How does a binder grip a surface where greasy side chains lie among polar groups and exposed backbone? That is the problem posed by the strands and loops of this site on a plastocyanin-like domain-containing protein from unclassified Crocinitomicaceae. The binder here is a nanobody. All structures and effects on binding described below are computed predictions, not laboratory measurements.

Target sequence: MFGRLTSPLRSLGFVALAISLFSFEGNTRLQWNLQNDSSEAVYVVHKAWDYSAVPPDTLSVAAGETYLLGVNDILGGNSIPWDPASFIDTLFVTSATGALCTKDWTNTENWWMVSQEERRIPSSWSHTYFFRVEDADF

Starting nanobody: QVQLQESGGGLVQPGGSLRLSCAASGSISSDSLNGWYRQAPGKQRELVAAIFTEDYIFYADSVKGRFTISRDNAKNTVYLQMNSLKPEDTAVYYCTAIDLTTQKQYWGQGTQVTVSS

Modelled complex:
């Protein structure tokens, strides 16, 4: 059997299928951040529900810095924010001296966020979430 | 109620080794974060090492390659193997545990490590 019969038809069918799936679904990207608004470095232990997530190379976040906890890509455009507890299994923050952060990260109201439509066709959104810790949270 | 008990501190010459132990009494969940902090005279307490799993371990830069944290869950005990000790390692060493299920944090009373000629 020569590649002519299988190549053109399979290539066209594959491309058409891929375009159809992508065209109907869109994408939503979630980004989860810790924002250290305290006066000192903080130490972070976090774990996503996806256990294949890379462990952090660093447990420390300097004062004034923001640390990316994770990224989730979800099929479909969705303008409505999700709950952090749906994607984060564990988040603990300790001060430079070892005091545990008392702000409840499982409460979505303790996060602030920016939502942005990235593309209309297919519908694509990004939602960027920040869990802000301050000196008073320790 | 959980109590943590450190042991293994003492006086050692530079270049020597010590092994600190932290035994937990009471019930702590299997999902816990264990750590070692130290406080030198006139300094703030600082994180030395932490362990969540054997694949999720942190070391301060000042101790990397010299210190090893480990945990024996069957004995509810955390260890800090301290090799190639320097005078700068002189401090009171505190163990801590965070029970991730109850979100309670526990501290030991500390053990003195002195590295001096």

Numbering runs sequentially along each chain and follows no antibody scheme. Every replacement is in the binder, and each variant is compared with the working design, the best so far.

Q: What do p.Tyr56Ser and p.Phe58Leu, both in CDR2, do to the starting design?

A: Together they are predicted to stabilize the complex. Tyr56 lies against target Val45 and Pro56 and hydrogen-bonds to the target His46 backbone, whereas Ser56 bonds to the backbone and side chain of target Thr58. Leu58 keeps the phenylalanine's hydrophobic partners, target Tyr43 and Leu59. Neither replacement can be credited alone, and both enter the working design.

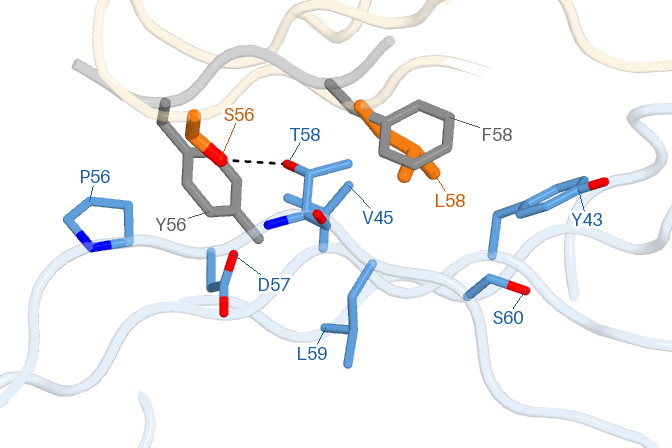
The p.Tyr56Ser and p.Phe58Leu replacements, with old side chains gray, new ones orange, and target residues including Tyr43, Thr58 and Leu59 blue. Dashes in these pictures mark polar contacts in a single prediction; the text counts only contacts that most of the models share.

Q: How do p.Ser56Arg and p.Leu58Ile fare at the same positions?

A: The pair is expected to hurt and is not kept. Ile58 still meets target Tyr43 and Leu59, but Arg56 gives up the serine's hydrogen bonds and only grazes target Pro55, Pro56 and Thr58. That loss may outweigh a new bond from binder Gln105 to the target Leu100 backbone.

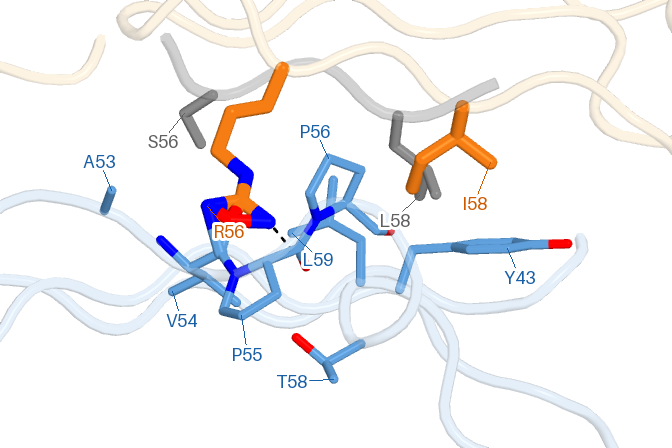
A view of p.Ser56Arg and p.Leu58Ile with target Tyr43, Pro56, Thr58 and Leu59.

Q: In CDR3, what follows from p.Ile98Trp with p.Gln105Ile?

A: By the model, this variant is less likely to bind, so it is dropped. Trp98 keeps target Phe92 but exchanges target Leu100 for Thr94. Ile105 reaches target Leu100, yet its hydrocarbon side chain cannot reproduce the glutamine's hydrogen bond to the target Gly98 backbone, a plausible cost.

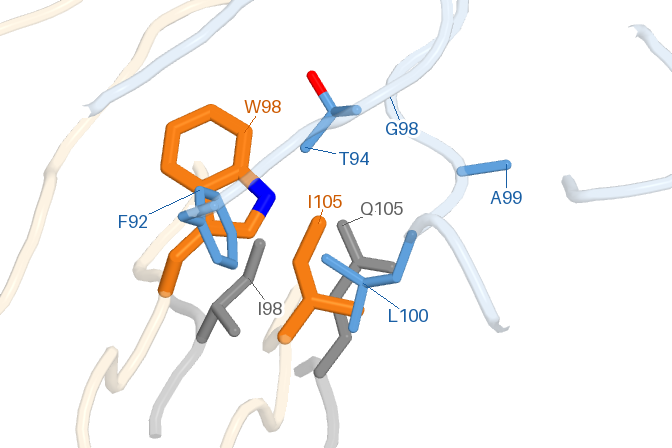
Target Phe92, Thr94, Gly98 and Leu100 around p.Ile98Trp and p.Gln105Ile.

Q: What happens when p.Leu58Phe accompanies p.Ile98Gly?

A: The combination is predicted to destabilize the complex and is set aside. Phe58 has the same partners as leucine, while binder Gly98, lacking a side chain, loses target Leu100 and scarcely reaches target Phe92. Binder Ser56 and Gln105 also lose their bonds to target backbone. New contacts from binder Leu33 to target Phe92 and binder Leu100 to target Thr90 apparently fail to compensate.

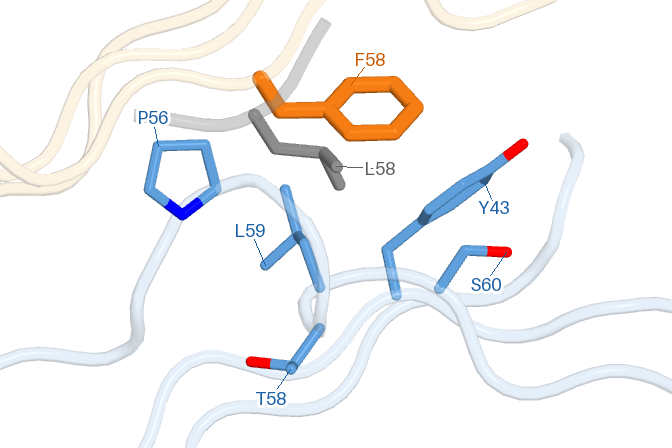
The p.Leu58Phe replacement beside target Tyr43, Thr58 and Leu59.

Q: How does CDR2 respond to p.Ser56Tyr and p.Leu58Tyr?

A: These replacements are expected to hurt, and the working design stands. The model cannot place this nanobody reliably, so contacts offer no explanation.

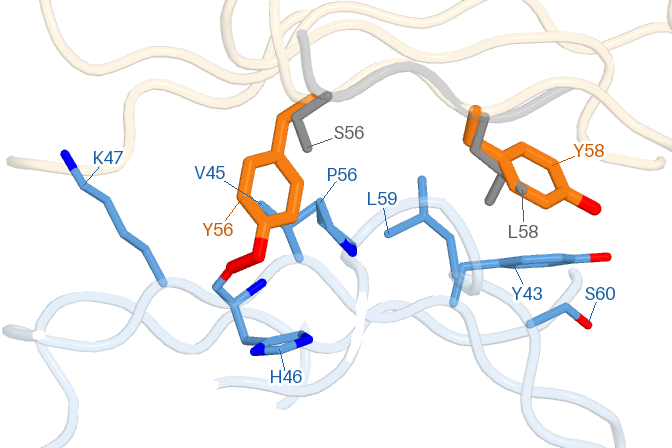
A view of p.Ser56Tyr and p.Leu58Tyr with target Tyr43, Val45, Pro56 and Leu59.

Q: What about p.Ser56Asn with p.Leu100Met in CDR3?

A: Predicted binding is about the same, and neither is adopted. Asn56 preserves the hydrogen bonds to target Thr58 and rests against target Asp57. The flexible, hydrophobic Met100 keeps target Phe92 and adds target Val45, without evident benefit.

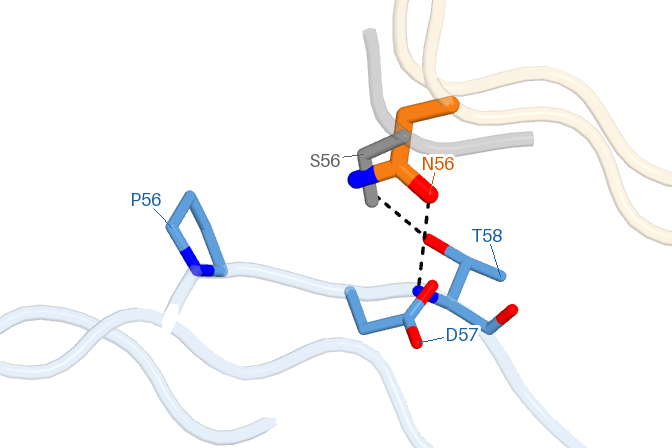
The p.Ser56Asn replacement beside target Pro56, Asp57 and Thr58.

Q: What does p.Ser56Asn do alone?

A: It is expected to make little difference, so Ser56 stays. Here asparagine touches target Thr58 without hydrogen-bonding to it, which suggests that the serine's bonds are not indispensable.

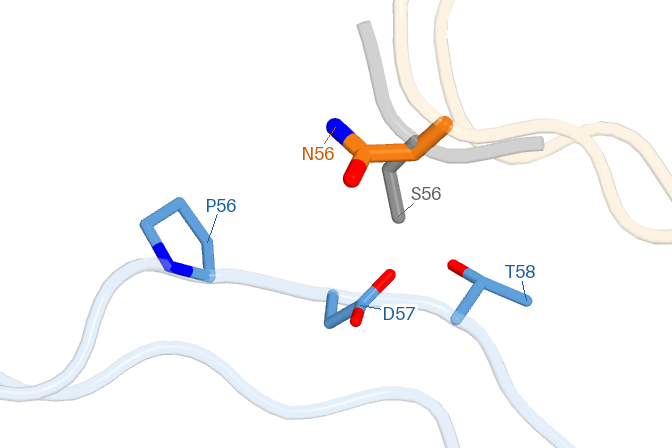
Target Pro56, Asp57 and Thr58 around p.Ser56Asn.

Q: How does a variant carrying p.Leu100Phe and p.Gln105Thr compare?

A: The model rates it less likely to bind, and it is discarded. Phe100 contacts target Phe92 and Leu100, but the short Thr105 merely brushes target Gly98, losing the backbone hydrogen bond. Framework contacts with that loop also disappear, from binder Tyr37 to target Gly98 and binder Gln44 to target Thr97.

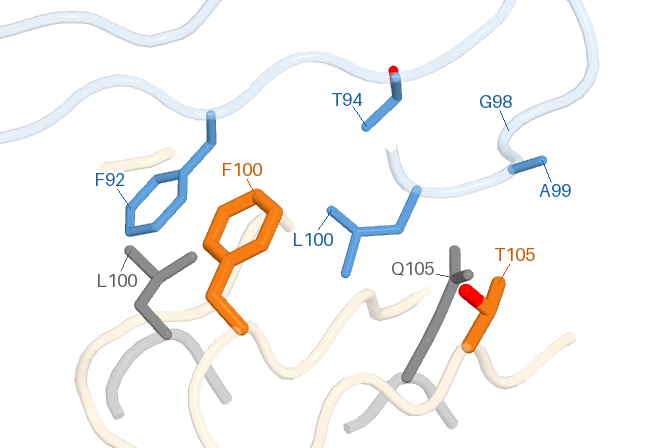
A view of p.Leu100Phe and p.Gln105Thr with target Phe92, Gly98 and Leu100.

Q: And p.Leu100Phe by itself?

A: The predicted stability of the complex is essentially unchanged, and leucine is retained. The ring keeps target Phe92 and extends to target Val45 and Thr90. Because phenylalanine is tolerated alone, the previous setback probably comes from replacing binder Gln105.

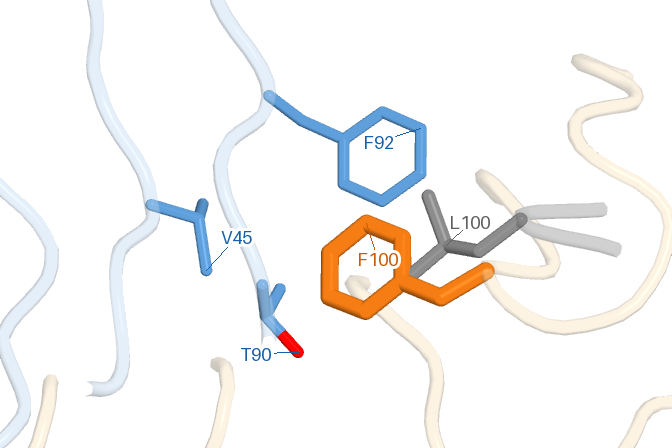
The p.Leu100Phe replacement beside target Val45, Thr90 and Phe92.

Q: What is the effect of p.Ser56Thr with p.Gln103Leu in CDR3?

A: They are predicted to destabilize the complex and are left behind. Thr56 touches target Asp57 and Thr58 but, despite its hydroxyl, loses the hydrogen bonds. Leu103 contacts target Phe92 as glutamine does. Since Asn56 alone loses the same bonds without penalty, the contacts do not settle the cause.

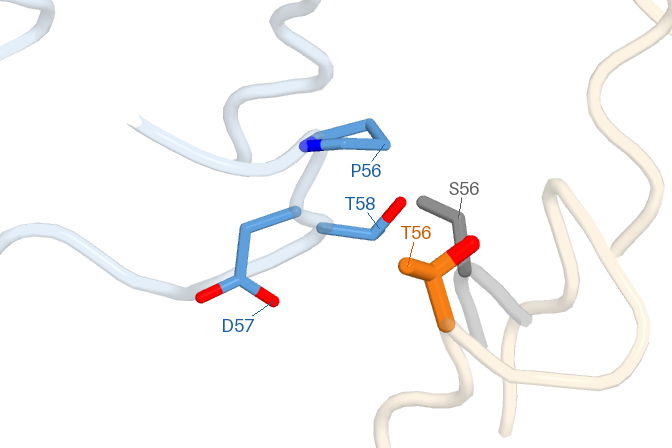
Target Pro56, Asp57 and Thr58 around p.Ser56Thr.

Q: In CDR1, what does p.Leu33Tyr do?

A: It is expected to help, and Tyr33 joins the working design. Like leucine, tyrosine rests on target Val45, and its broad ring may cover that hydrophobic side chain better. Elsewhere, binder Gln105 gains a hydrogen bond to the target Leu100 backbone, so some of the benefit could be indirect.

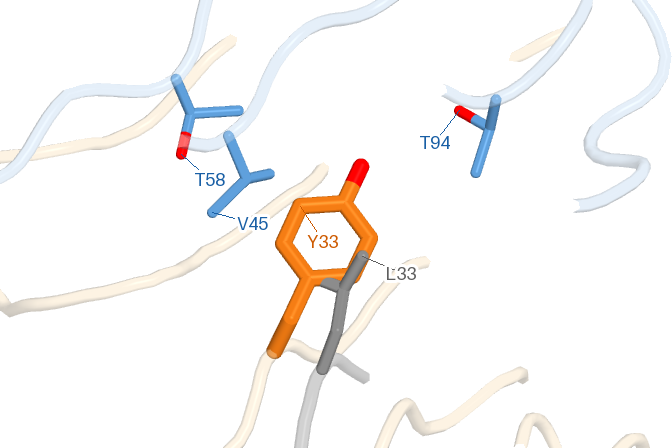
The p.Leu33Tyr replacement beside target Val45, Thr58 and Thr94.

Q: What follows from p.Leu58Lys and p.Gln105Met?

A: This variant is far less likely to bind, by the model, and is rejected. No dependable arrangement emerges, so only the old contacts offer clues. Lysine would bring a charge to where leucine meets target Tyr43, Thr58 and Leu59, and methionine lacks the amide that bonds to the backbone of target Gly98 and Leu100. Either could contribute.

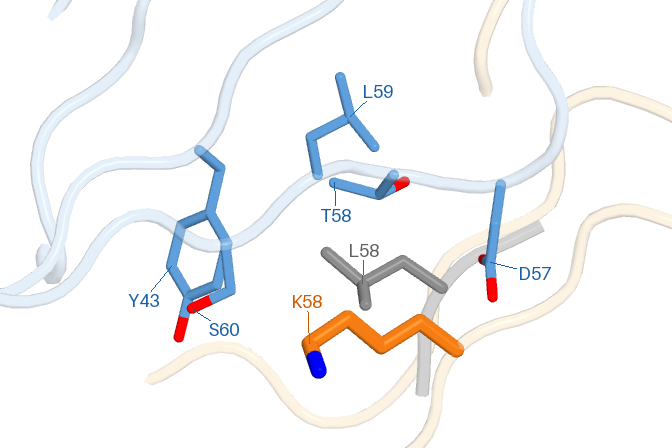
A view of p.Leu58Lys with target Tyr43, Thr58 and Leu59.

Q: How do p.Phe52Tyr and p.Ser56Tyr fare together in CDR2?

A: They leave predicted binding about level and are not carried forward. Binder position 52 keeps target Val45 but trades target Lys47 and Pro56 for Thr90 and Phe92. Tyr56 leaves target Asp57 and Thr58 for target Val45, Ala53 and a bond to the His46 backbone. A different set of contacts seems to serve equally well.

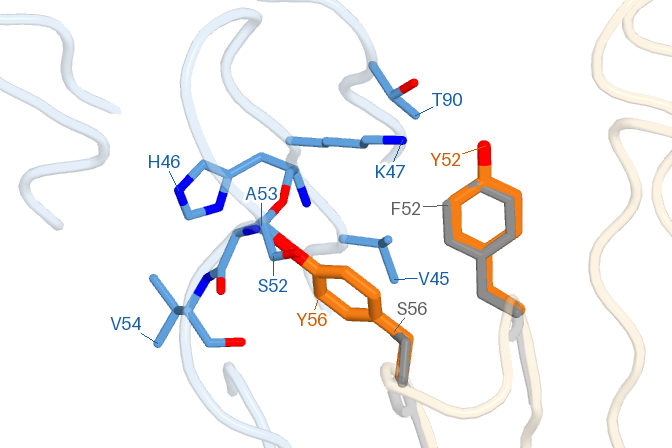
The p.Phe52Tyr and p.Ser56Tyr replacements, with the old binder laid onto the new pose, near target Val45, His46, Ala53 and Thr90.

Q: Back in CDR3, what comes of p.Ile98Trp with p.Gln105Met?

A: The two are expected to hurt badly, and the working design is unchanged. The nanobody's placement is too uncertain to read new contacts. Tryptophan may be too bulky where isoleucine meets target Leu100, and methionine cannot replace the glutamine's bonds to the backbone of target Gly98 and Leu100. Both large predicted losses so far include Met105, which casts suspicion on it without isolating it.

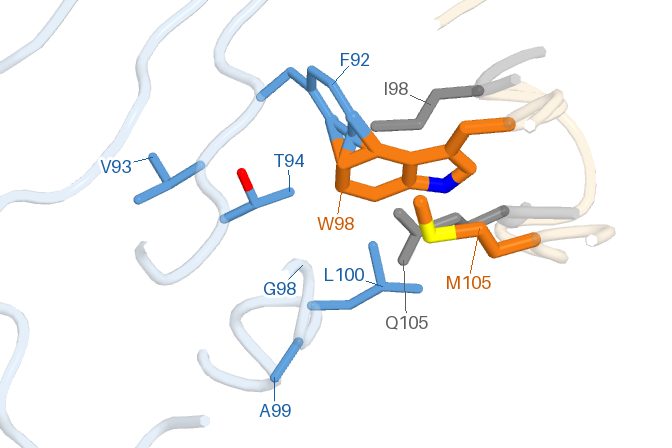
A view of p.Ile98Trp and p.Gln105Met with target Phe92, Thr94, Gly98 and Leu100.

Q: What does p.Asp31Phe in CDR1 do alongside p.Phe52Leu?

A: The pair is predicted to stabilize the complex, and both are kept. Phe31 gives up the aspartate's salt bridge to target Lys47 and instead lies against that lysine and target Thr90. Leu52 releases target Lys47, keeps target Val45 and Pro56, and adds target Asp57 and Thr58.

Binder Tyr33 now hydrogen-bonds to target Thr58 and binder Ser56 to target Asp57, while binder Leu100 reaches target Val45. Binder Gln105 loses its bond to target Leu100. A closer fit along the strands may outweigh the losses, though each replacement's share is unknown.

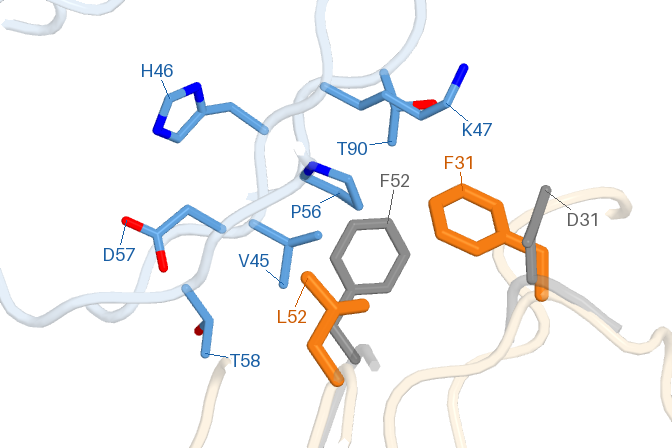
Target Val45, Lys47, Thr58 and Thr90 around p.Asp31Phe and p.Phe52Leu.

The best design overall carries p.Asp31Phe, p.Leu33Tyr, p.Phe52Leu, p.Tyr56Ser and p.Phe58Leu. By the model, it is far more likely to bind than the starting nanobody, and its interface is predicted with confidence.

Final nanobody: QVQLQESGGGLVQPGGSLRLSCAASGSISSFSYNGWYRQAPGKQRELVAAILTEDSILYADSVKGRFTISRDNAKNTVYLQMNSLKPEDTAVYYCTAIDLTTQKQYWGQGTQVTVSS

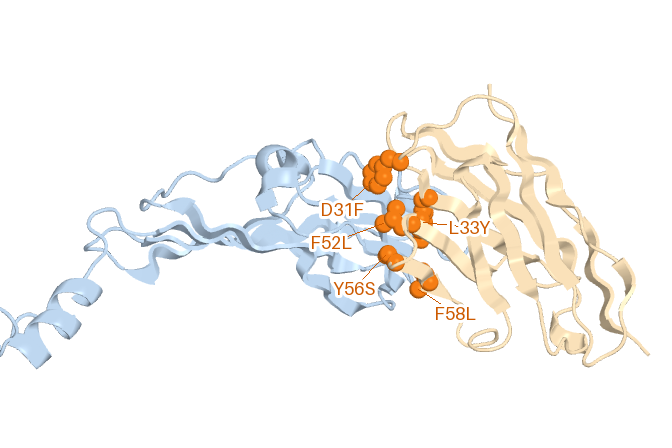
The whole final complex, with the target pale blue, the binder pale orange, and side chains that differ from the start as orange spheres.

What this target wants, according to the predictions, is hydrophobic cover for its strands, edged with hydrogen bonds. Binder Tyr33 and Leu52 cover target Val45 and Thr58, binder Phe31 lies on target Lys47 and Thr90, and binder Leu58 meets target Tyr43 and Leu59. Over target Phe92, the predictions favor binder Ile98 and a hydrophobic residue at binder position 100, where leucine, methionine and phenylalanine all appear acceptable.

Among polar contacts, they favor a small side chain such as serine or asparagine at binder position 56, beside target Asp57 and Thr58, although tyrosine is tolerated with binder Tyr52. They also favor keeping binder Gln105 for its bond to the target Gly98 backbone. Binder framework residues Tyr37, Gln44, Arg45 and Trp107 hold the same loop, but no variant tests them.

The predictions count against replacing binder Gln105, and against glycine or tryptophan at binder position 98, arginine at 56, and lysine or an aromatic ring at 58. Each of these cautions rests on paired replacements, so none is established alone.